Engineer: The target is a DUF861 domain-containing protein: MQSIKSDLETLESTRIDGGIRVGADTGKPHTWYSELFDRDDIEVGLWGCTPGGWQIDDRPDTEVVHVLRGRARITDHDGGSYEVGAGDIFVMPAGWSGRWDILEDLEKLYVIINDGGGK

The starting nanobody, numbered sequentially along its chain, is: DVQLVESGGGLVQPGGSLRLSCVASGFTFSDFYMGWVRQAPGKGLEWVSEINKHGKTYYADSVKGRFAISRDNAKNTLYLQMNRLKPEDTAVYYCARGEPGFNYFSYAGQGTQVTVSS

Modelled complex:
């Protein structure tokens, strides 16, 4: 088994168009992504999105996010909200409910960990 | 142009089964997550099930053990086998193209009606 190396330029050259997000309640957020690593329980890649917002209810996985550019507001269902921008890191743990609002074209590195939650 | 065409809906008694199909065109089907969302009368969209490009499956708690999602990449077709149907499953079911992450769907078809009643 070997390590996997890439960079932003390479990953962005292999973008997959995600289209307009279904279920967005504000804007018409348009997404793309590019995968670096995809195993049963772990996915790693880049994701981009234009302004818009949506609700998330009881997510089954944990996602670690490193924001590379842009701005978003993250609102916890049972808490407050905060903005994230380039350089920020945050985690949406399994079971989290809340809201994303993309304020400026955003790009993130994501790590999605699904430790059997897809039962 | 991305197109998703659902079929297989209908009227069924509680406890019955239906198999939904969705034929996709306009994109490389095997490169995408695919999934099903539904909309019951007077309600918003509800995520139902999702399958990644390697065949790993995910289900909403309300359908686990009763529904089975599958894909046939050679036929550009997504399936949803629905067993032990309940009146609560009555909805328009939409096939949707997705991306990595929970409930990240874009492009949905016109939908197929599933009605579960005695």
């Amino acid at each position: 088994m070997q390590s996997i190396k890439s960079d932003l330029e390479t990953l962005e050259s292999t973008r997959i168009d995600g289209g307009i997000r279904v279920g967005a309640d504000t804007g018409k957020p348009h997404t793309w992504y590019s995968e670096l690593f995809d195993r049963d329980d772990i996915e790693v890649g880049l994701w981009g999105c234009t302004p818009g917002g949506w609700q998330i209810d009881d997510r089954p996985d944990t996602e670690v996010v490193h924001v590379l550019r842009g701005r978003a507001r993250i609102t916890d269902h049972d808490g407050g909200s905060y903005e994230v921008g380039a350089g920020d890191i945050f985690v949406m743990p399994a079971g989290w409910s809340g809201r994303w609002d993309i304020l400026e074209d955003l790009e993130k590195l994501y790590v999605i960990i699904n430790d059997g939650g897809g039962k | 142009d991305v197109q998703l065409v659902e079929s297989g809906g209908g009227l069924v008694q509680p406890g019955g089964s239906l198999r939904l199909s969705c034929v996709a065109s306009g994109f490389t089907f095997s490169d995408f997550y695919m999934g099903w969302v539904r909309q019951a009368p007077g309600k918003g969209l509800e995520w139902v099930s999702e399958i990644n490009k390697h065949g790993k499956t995910y289900y909403a708690d309300s359908v686990k053990g009763r529904f089975a999602i599958s894909r046939d990449n050679a036929k550009n077709t997504l399936y949803l086998q629905m067993n032990r149907l309940k009146p609560e499953d009555t909805a328009v079911y939409y096939c949707a193209r997705g991306e990595p992450g929970f409930n990240y769907f874009s492009y949905a078809g016109q939908g197929t009606q599933v009605t579960v009643s005695s």

Analyst: Every structure and binding outcome here comes from computation rather than experiment.

Engineer: Binder H54 hydrogen-bonds to target D38. Is the H54->R variant a poorer binder than the starting design?

Analyst: No, it is predicted to be about equivalent, so the start remains the current lead. R54 forms a salt bridge with target D38 and lies along R39 and D40, while binder Y58 gains a hydrogen bond to target N114. Trading one polar contact with D38 for another may bring little net gain.

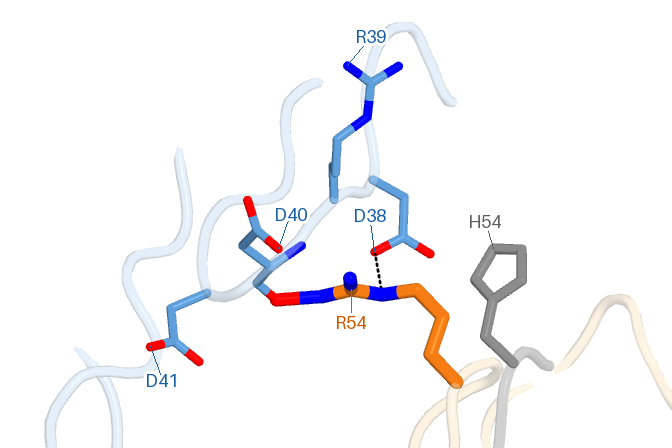
H54->R, with the old side chain in gray, the new one in orange and target D38, R39, D40 and D41 in blue. Dashes in these pictures mark polar contacts in a single prediction; the discussion ignores those that don't recur across predictions.

Engineer: H54->N + G98->V replaces that same histidine and a glycine with no stable target contact. True or false: this variant binds less tightly than the current lead.

Analyst: False; predicted binding is roughly equal, and neither substitution is kept. N54 hydrogen-bonds to target D40, binder Y33 picks up target D38, and V98 finds no lasting partner. The polar contacts seem simply to be redistributed.

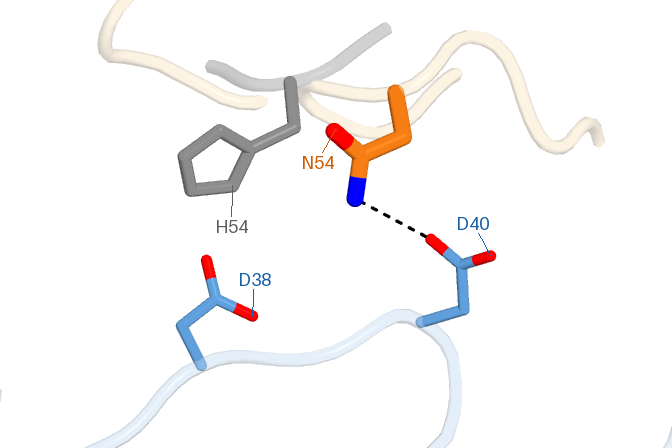
H54->N beside target D38 and D40.

Engineer: Binder Y104 rests against target R21. True or false: Y104->A makes the nanobody a weaker binder.

Analyst: False, it is predicted to become stronger, and this variant is now the current lead. A104 only grazes R21, so the contacts do not explain the gain. Perhaps the bulky ring is awkward for the binder loop to accommodate.

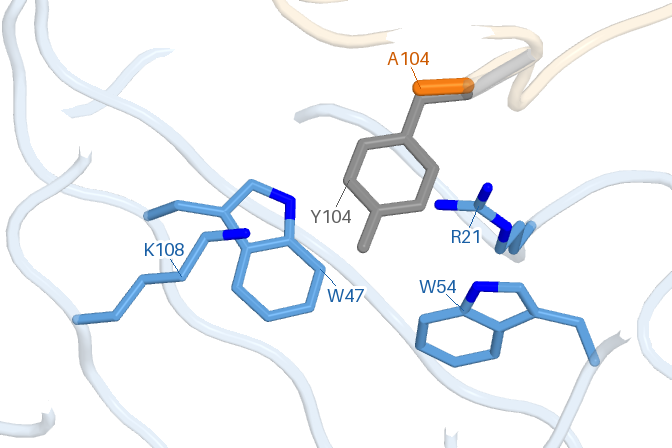
Y104->A with target R21, W47, W54 and K108.

Engineer: Binder D31 only brushes target Y33. Is binding diminished in the D31->A variant?

Analyst: No, modelled binding is about the same, and D31 stays. A31 has no persistent contact, which suggests that this position contributes little.

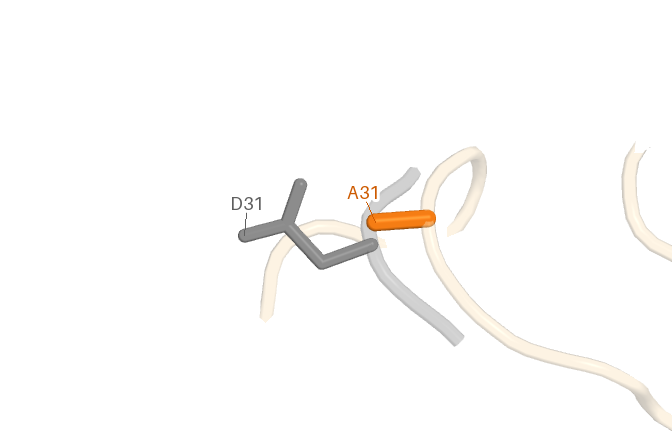
D31->A, with no target residue near enough to be drawn.

Engineer: In the current lead, H54 hydrogen-bonds to the backbone and side chain of target D38 and sits against D38, R39 and D40. Predict the effect of H54->Y on complex formation.

Analyst: It is predicted to be essentially unaffected, so the lead stands. Y54 keeps both kinds of hydrogen bond and still touches R39 and D40. One polar ring apparently stands in for the other.

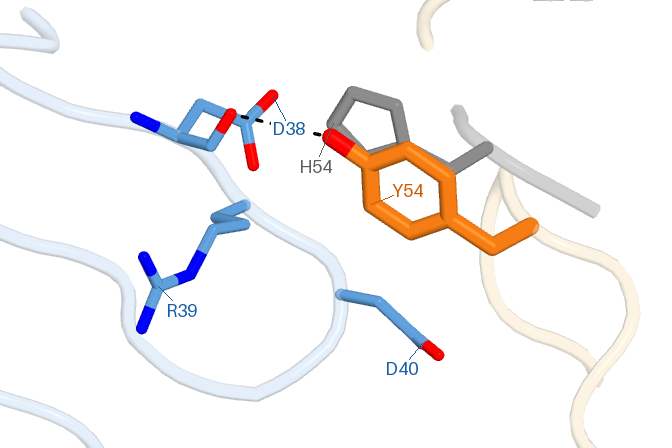
H54->Y beside target D38, R39 and D40.

Engineer: Binder Y107 hydrogen-bonds to target D17 and lies over G19. Is Y107->N worth synthesizing if my goal is tighter binding?

Analyst: Probably not; computed binding looks unchanged, and Y107 stays. N107 bonds to the backbone of target G18 instead. Elsewhere, binder H54 loses a hydrogen bond to target D38 and binder F102 leaves target I56, but binder D61 is no longer near the like charge of target D58. These changes may cancel.

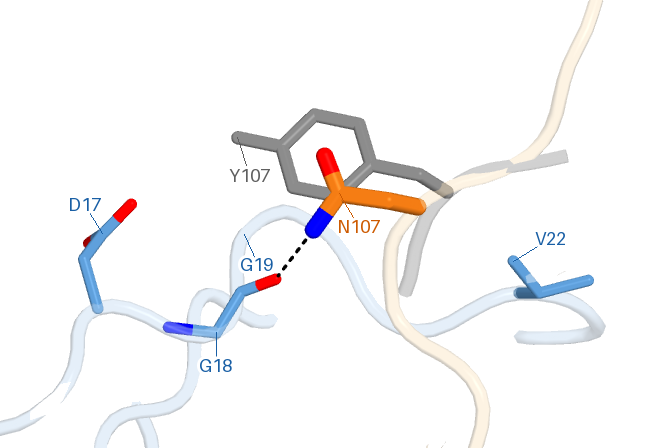
Y107->N with target D17, G18, G19 and V22.

Engineer: Binder Y59 hardly reaches target K119. Is the Y59->W variant a poorer binder than the current lead?

Analyst: No, it is predicted to be comparable, and it is not adopted. W59 leans on target G118, but a glycine near the chain's end probably offers a large ring little to grip.

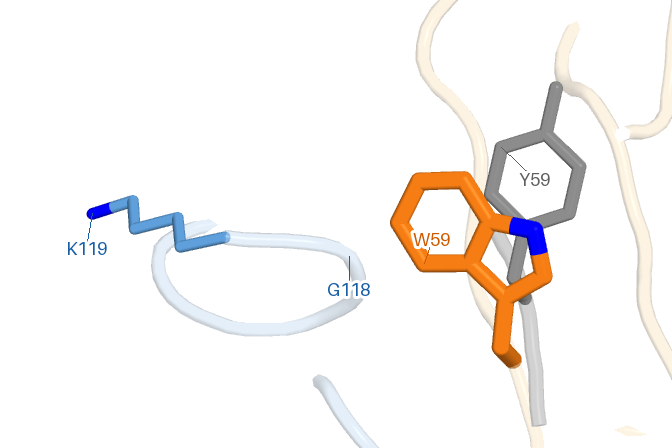
Y59->W near target G118 and K119.

Engineer: Binder F105 presses against target V22, and their backbones hydrogen-bond. True or false: the F105->W variant binds less tightly than the current lead.

Analyst: True, it is predicted to bind less tightly, so F105 stays. W105 keeps both interactions and binder A108 also reaches V22, but binder P100 loses contact with target E35. The larger ring may shift how the loop sits.

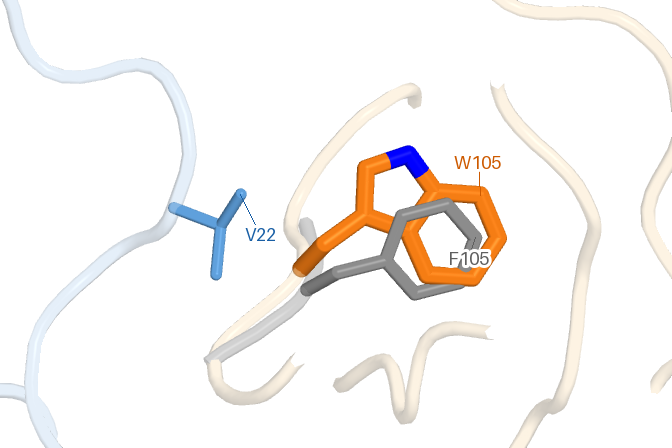
F105->W against target V22.

Engineer: Binder Y58 hydrogen-bonds to target N114 and touches both N114 and K119. True or false: Y58->F weakens binding.

Analyst: False; predicted binding barely shifts, and the lead is unchanged. F58 still rests on N114, so the hydroxyl appears dispensable here.

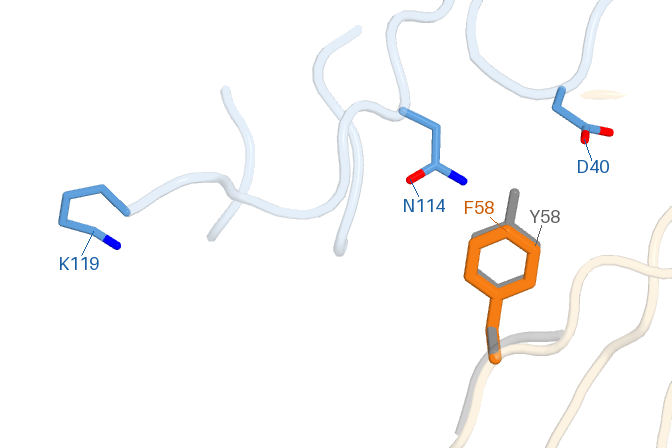
Y58->F with target D40, N114 and K119.

Engineer: Binder E99 hydrogen-bonds to target T31 and W47 and touches target Y33. Binder F102 lies against target I56, R59 and P60. Is binding diminished in the E99->M + F102->R variant?

Analyst: No; it is predicted to be greatly enhanced, and both substitutions join Y104->A in the current lead. M99 nestles against target T31 and Y33. R102 forms a salt bridge with target E43, contacts P60 and D61, and hydrogen-bonds through its backbone to that same aspartate. Binder W47 now meets target P60, binder Y33 moves its hydrogen bond from target E43 to D38, and binder H54 loses contacts with target D38 and D40.

Methionine may avoid the cost of burying a charge, while arginine plausibly complements an acidic patch. Because they change together, neither can be credited alone.

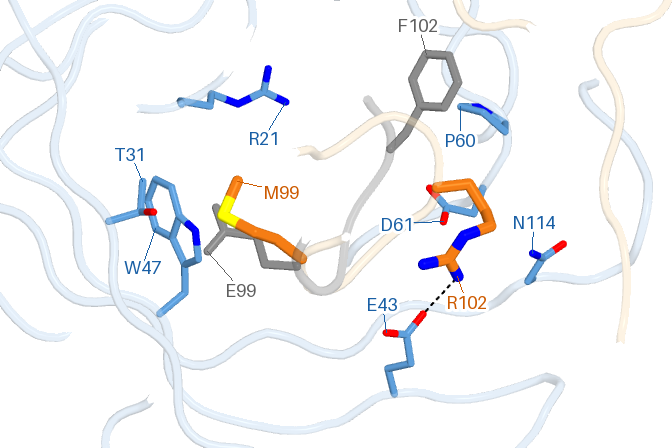
E99->M + F102->R among target R21, T31, E43, W47, P60, D61 and N114.

Engineer: Binder F105 still holds target V22 through side chain and backbone. Predict the effect of F105->L on complex formation.

Analyst: It is predicted to be strongly disfavoured, so F105 stays. L105 keeps the backbone bond but loses the close fit against V22. Among other shifts, binder K56 loses its salt bridge to target D41. With tryptophan also poorer, the site seems to suit phenylalanine's particular size and shape.

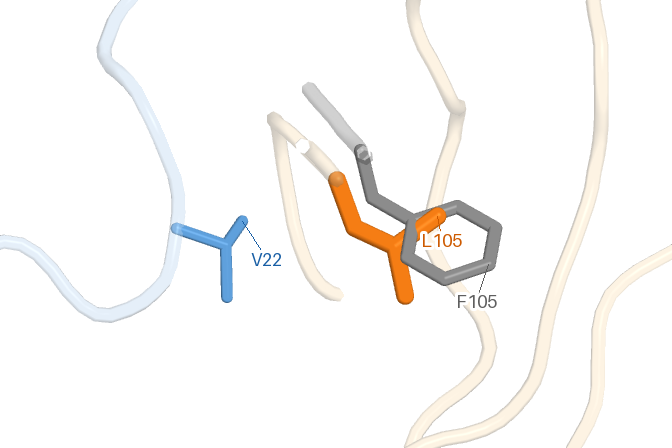
F105->L beside target V22.

Engineer: Binder P100 sits against target Y33 and Y110. Is P100->Y worth synthesizing for tighter binding?

Analyst: No, it is expected to bind worse, and P100 stays. Y100 touches target W47, Y110 and I112 and hydrogen-bonds to E63 and K108, so the new contacts do not account for the loss. Proline's restraint of the loop backbone may matter more.

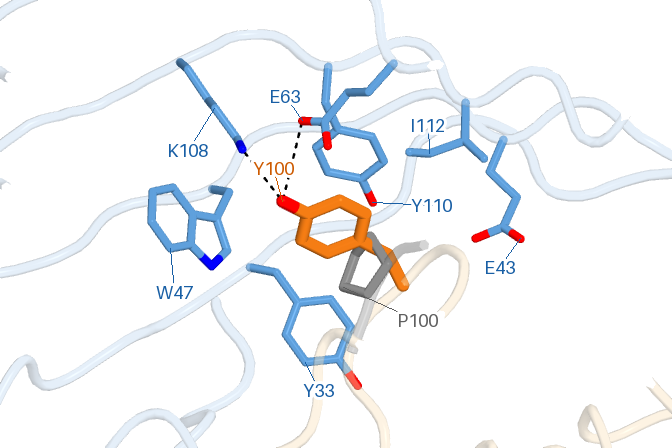
P100->Y among target Y33, W47, E63, K108, Y110 and I112.

Engineer: Binder Y33 touches and hydrogen-bonds to target D38. Is the Y33->Q variant a poorer binder than the current lead?

Analyst: No, it is modelled as roughly equivalent, and is not carried forward. Q33 only skims target E43, and binder K56 loses its bridge to target D41. New hydrogen bonds from binder H54, R102 and N103 to target D38, N114 and R21, respectively, may compensate.

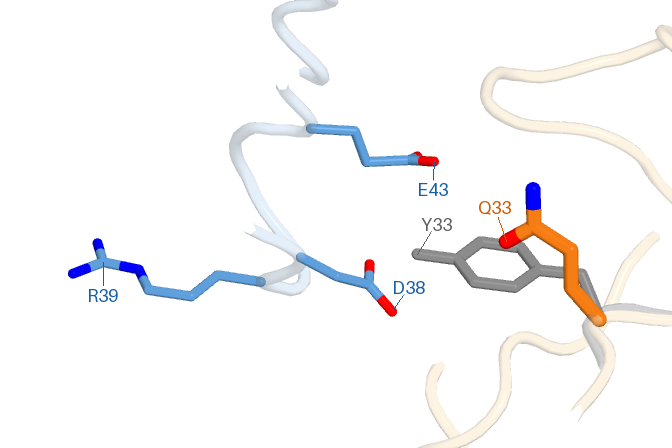
Binder Y33->Q near target D38, R39 and E43.

Engineer: P100->F replaces the binder proline that contacts target Y33 and Y110. True or false: this variant binds less tightly than the current lead.

Analyst: True, it is predicted to bind far less tightly, and the lead stands. F100 keeps both partners and adds target W47 and I112, but binder K56 and N103 lose their contacts with target D41 and P60. Both aromatic replacements fare poorly, suggesting that the loop depends on a compact, rigid residue here.

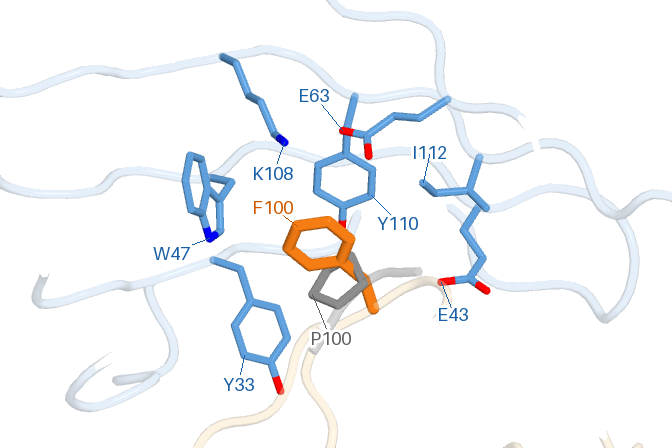
P100->F among target Y33, W47, Y110 and I112.

Engineer: In the current lead, binder H54 has no stable target contact. True or false: H54->R in this background weakens binding.

Analyst: False, predicted binding becomes stronger, and this variant is now the current lead. R54 forms salt bridges with target D38 and D40, and lies along D38 and R39, hydrogen-bonding to their backbones. In the starting design the same substitution displaces an existing hydrogen bond. Here it replaces an idle histidine and also bridges to D40, which may explain the difference.

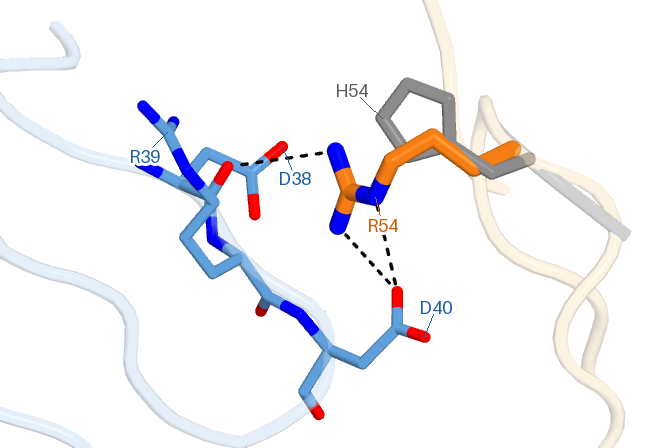
H54->R beside target D38, R39 and D40.

Engineer: The backbone of binder G101 hydrogen-bonds to target E43. Is binding diminished in the G101->R variant?

Analyst: Yes, it is predicted to be sharply diminished, so G101 stays. R101 forms salt bridges with target E43 and D61 and touches I112 and N114, but the backbone bond is gone and binder Y33 and W47 lose contacts. Arginine may crowd the interface or compete with binder R102 for the same acidic residues.

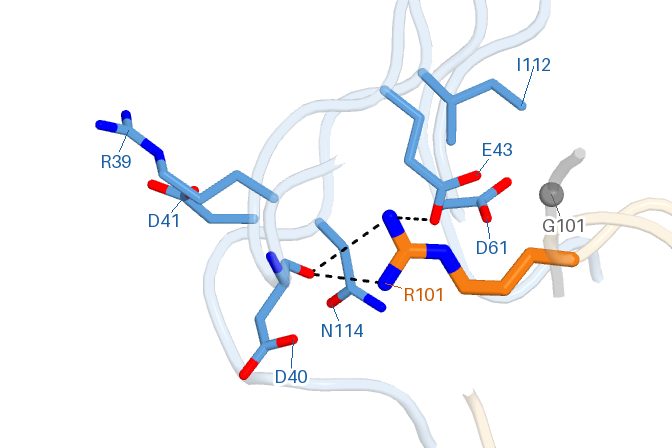
G101->R with target E43, D61, I112 and N114 among its neighbours.

Engineer: Binder Y58 now hydrogen-bonds to the backbone of target D40. Is Y58->L worth synthesizing for tighter binding?

Analyst: No, it is expected to bind much worse, and Y58 stays. L58 makes no lasting contact with the target. Phenylalanine is tolerated in an earlier lead, so the ring may be what matters, though the different backgrounds leave a role for the hydroxyl open.

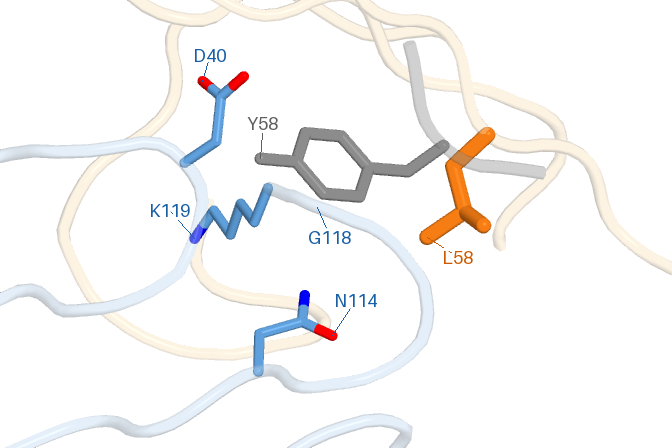
Y58->L with target D40, N114, G118 and K119.

Engineer: Which variant is best overall?

Analyst: H54->R + E99->M + F102->R + Y104->A, which has a confidently modelled interface and is predicted to bind far better than the start: DVQLVESGGGLVQPGGSLRLSCVASGFTFSDFYMGWVRQAPGKGLEWVSEINKRGKTYYADSVKGRFAISRDNAKNTLYLQMNRLKPEDTAVYYCARGMPGRNAFSYAGQGTQVTVSS

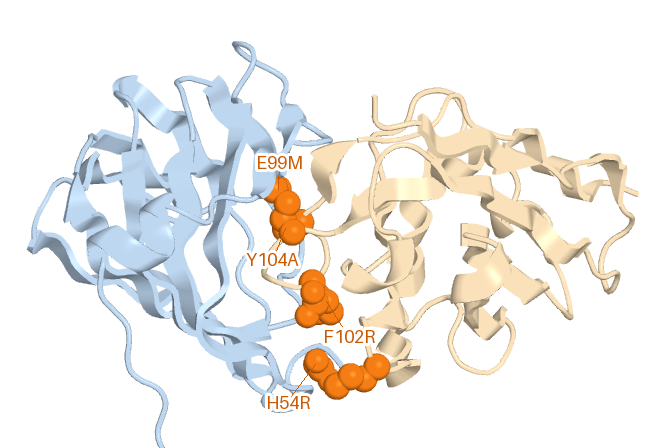
The whole final complex, with the target in pale blue, the binder in pale orange and side chains that differ from the start as orange spheres.

Engineer: What does this target want from a binder?

Analyst: The predictions favour well-placed positive charge facing its acidic residues. Binder R102 meets target E43 and D61, and is favoured as a pair with uncharged M99 against target T31 and Y33. In a lead carrying that pair, binder R54 adds a further gain at target D38 and D40.

They also favour keeping the long binder loop's shape and fit: proline at 100 against target Y33 and Y110, glycine at 101 bonding to target E43, a small alanine at 104, and phenylalanine at 105 on target V22. Binder position 58 appears to need an aromatic ring, while 31, 33, 59 and 107 tolerate the replacements tried.

The predictions argue against aromatics at binder position 100, arginine at 101, leucine or tryptophan at 105, and leucine at 58. Extra contacts, even salt bridges, do not by themselves mean tighter predicted binding.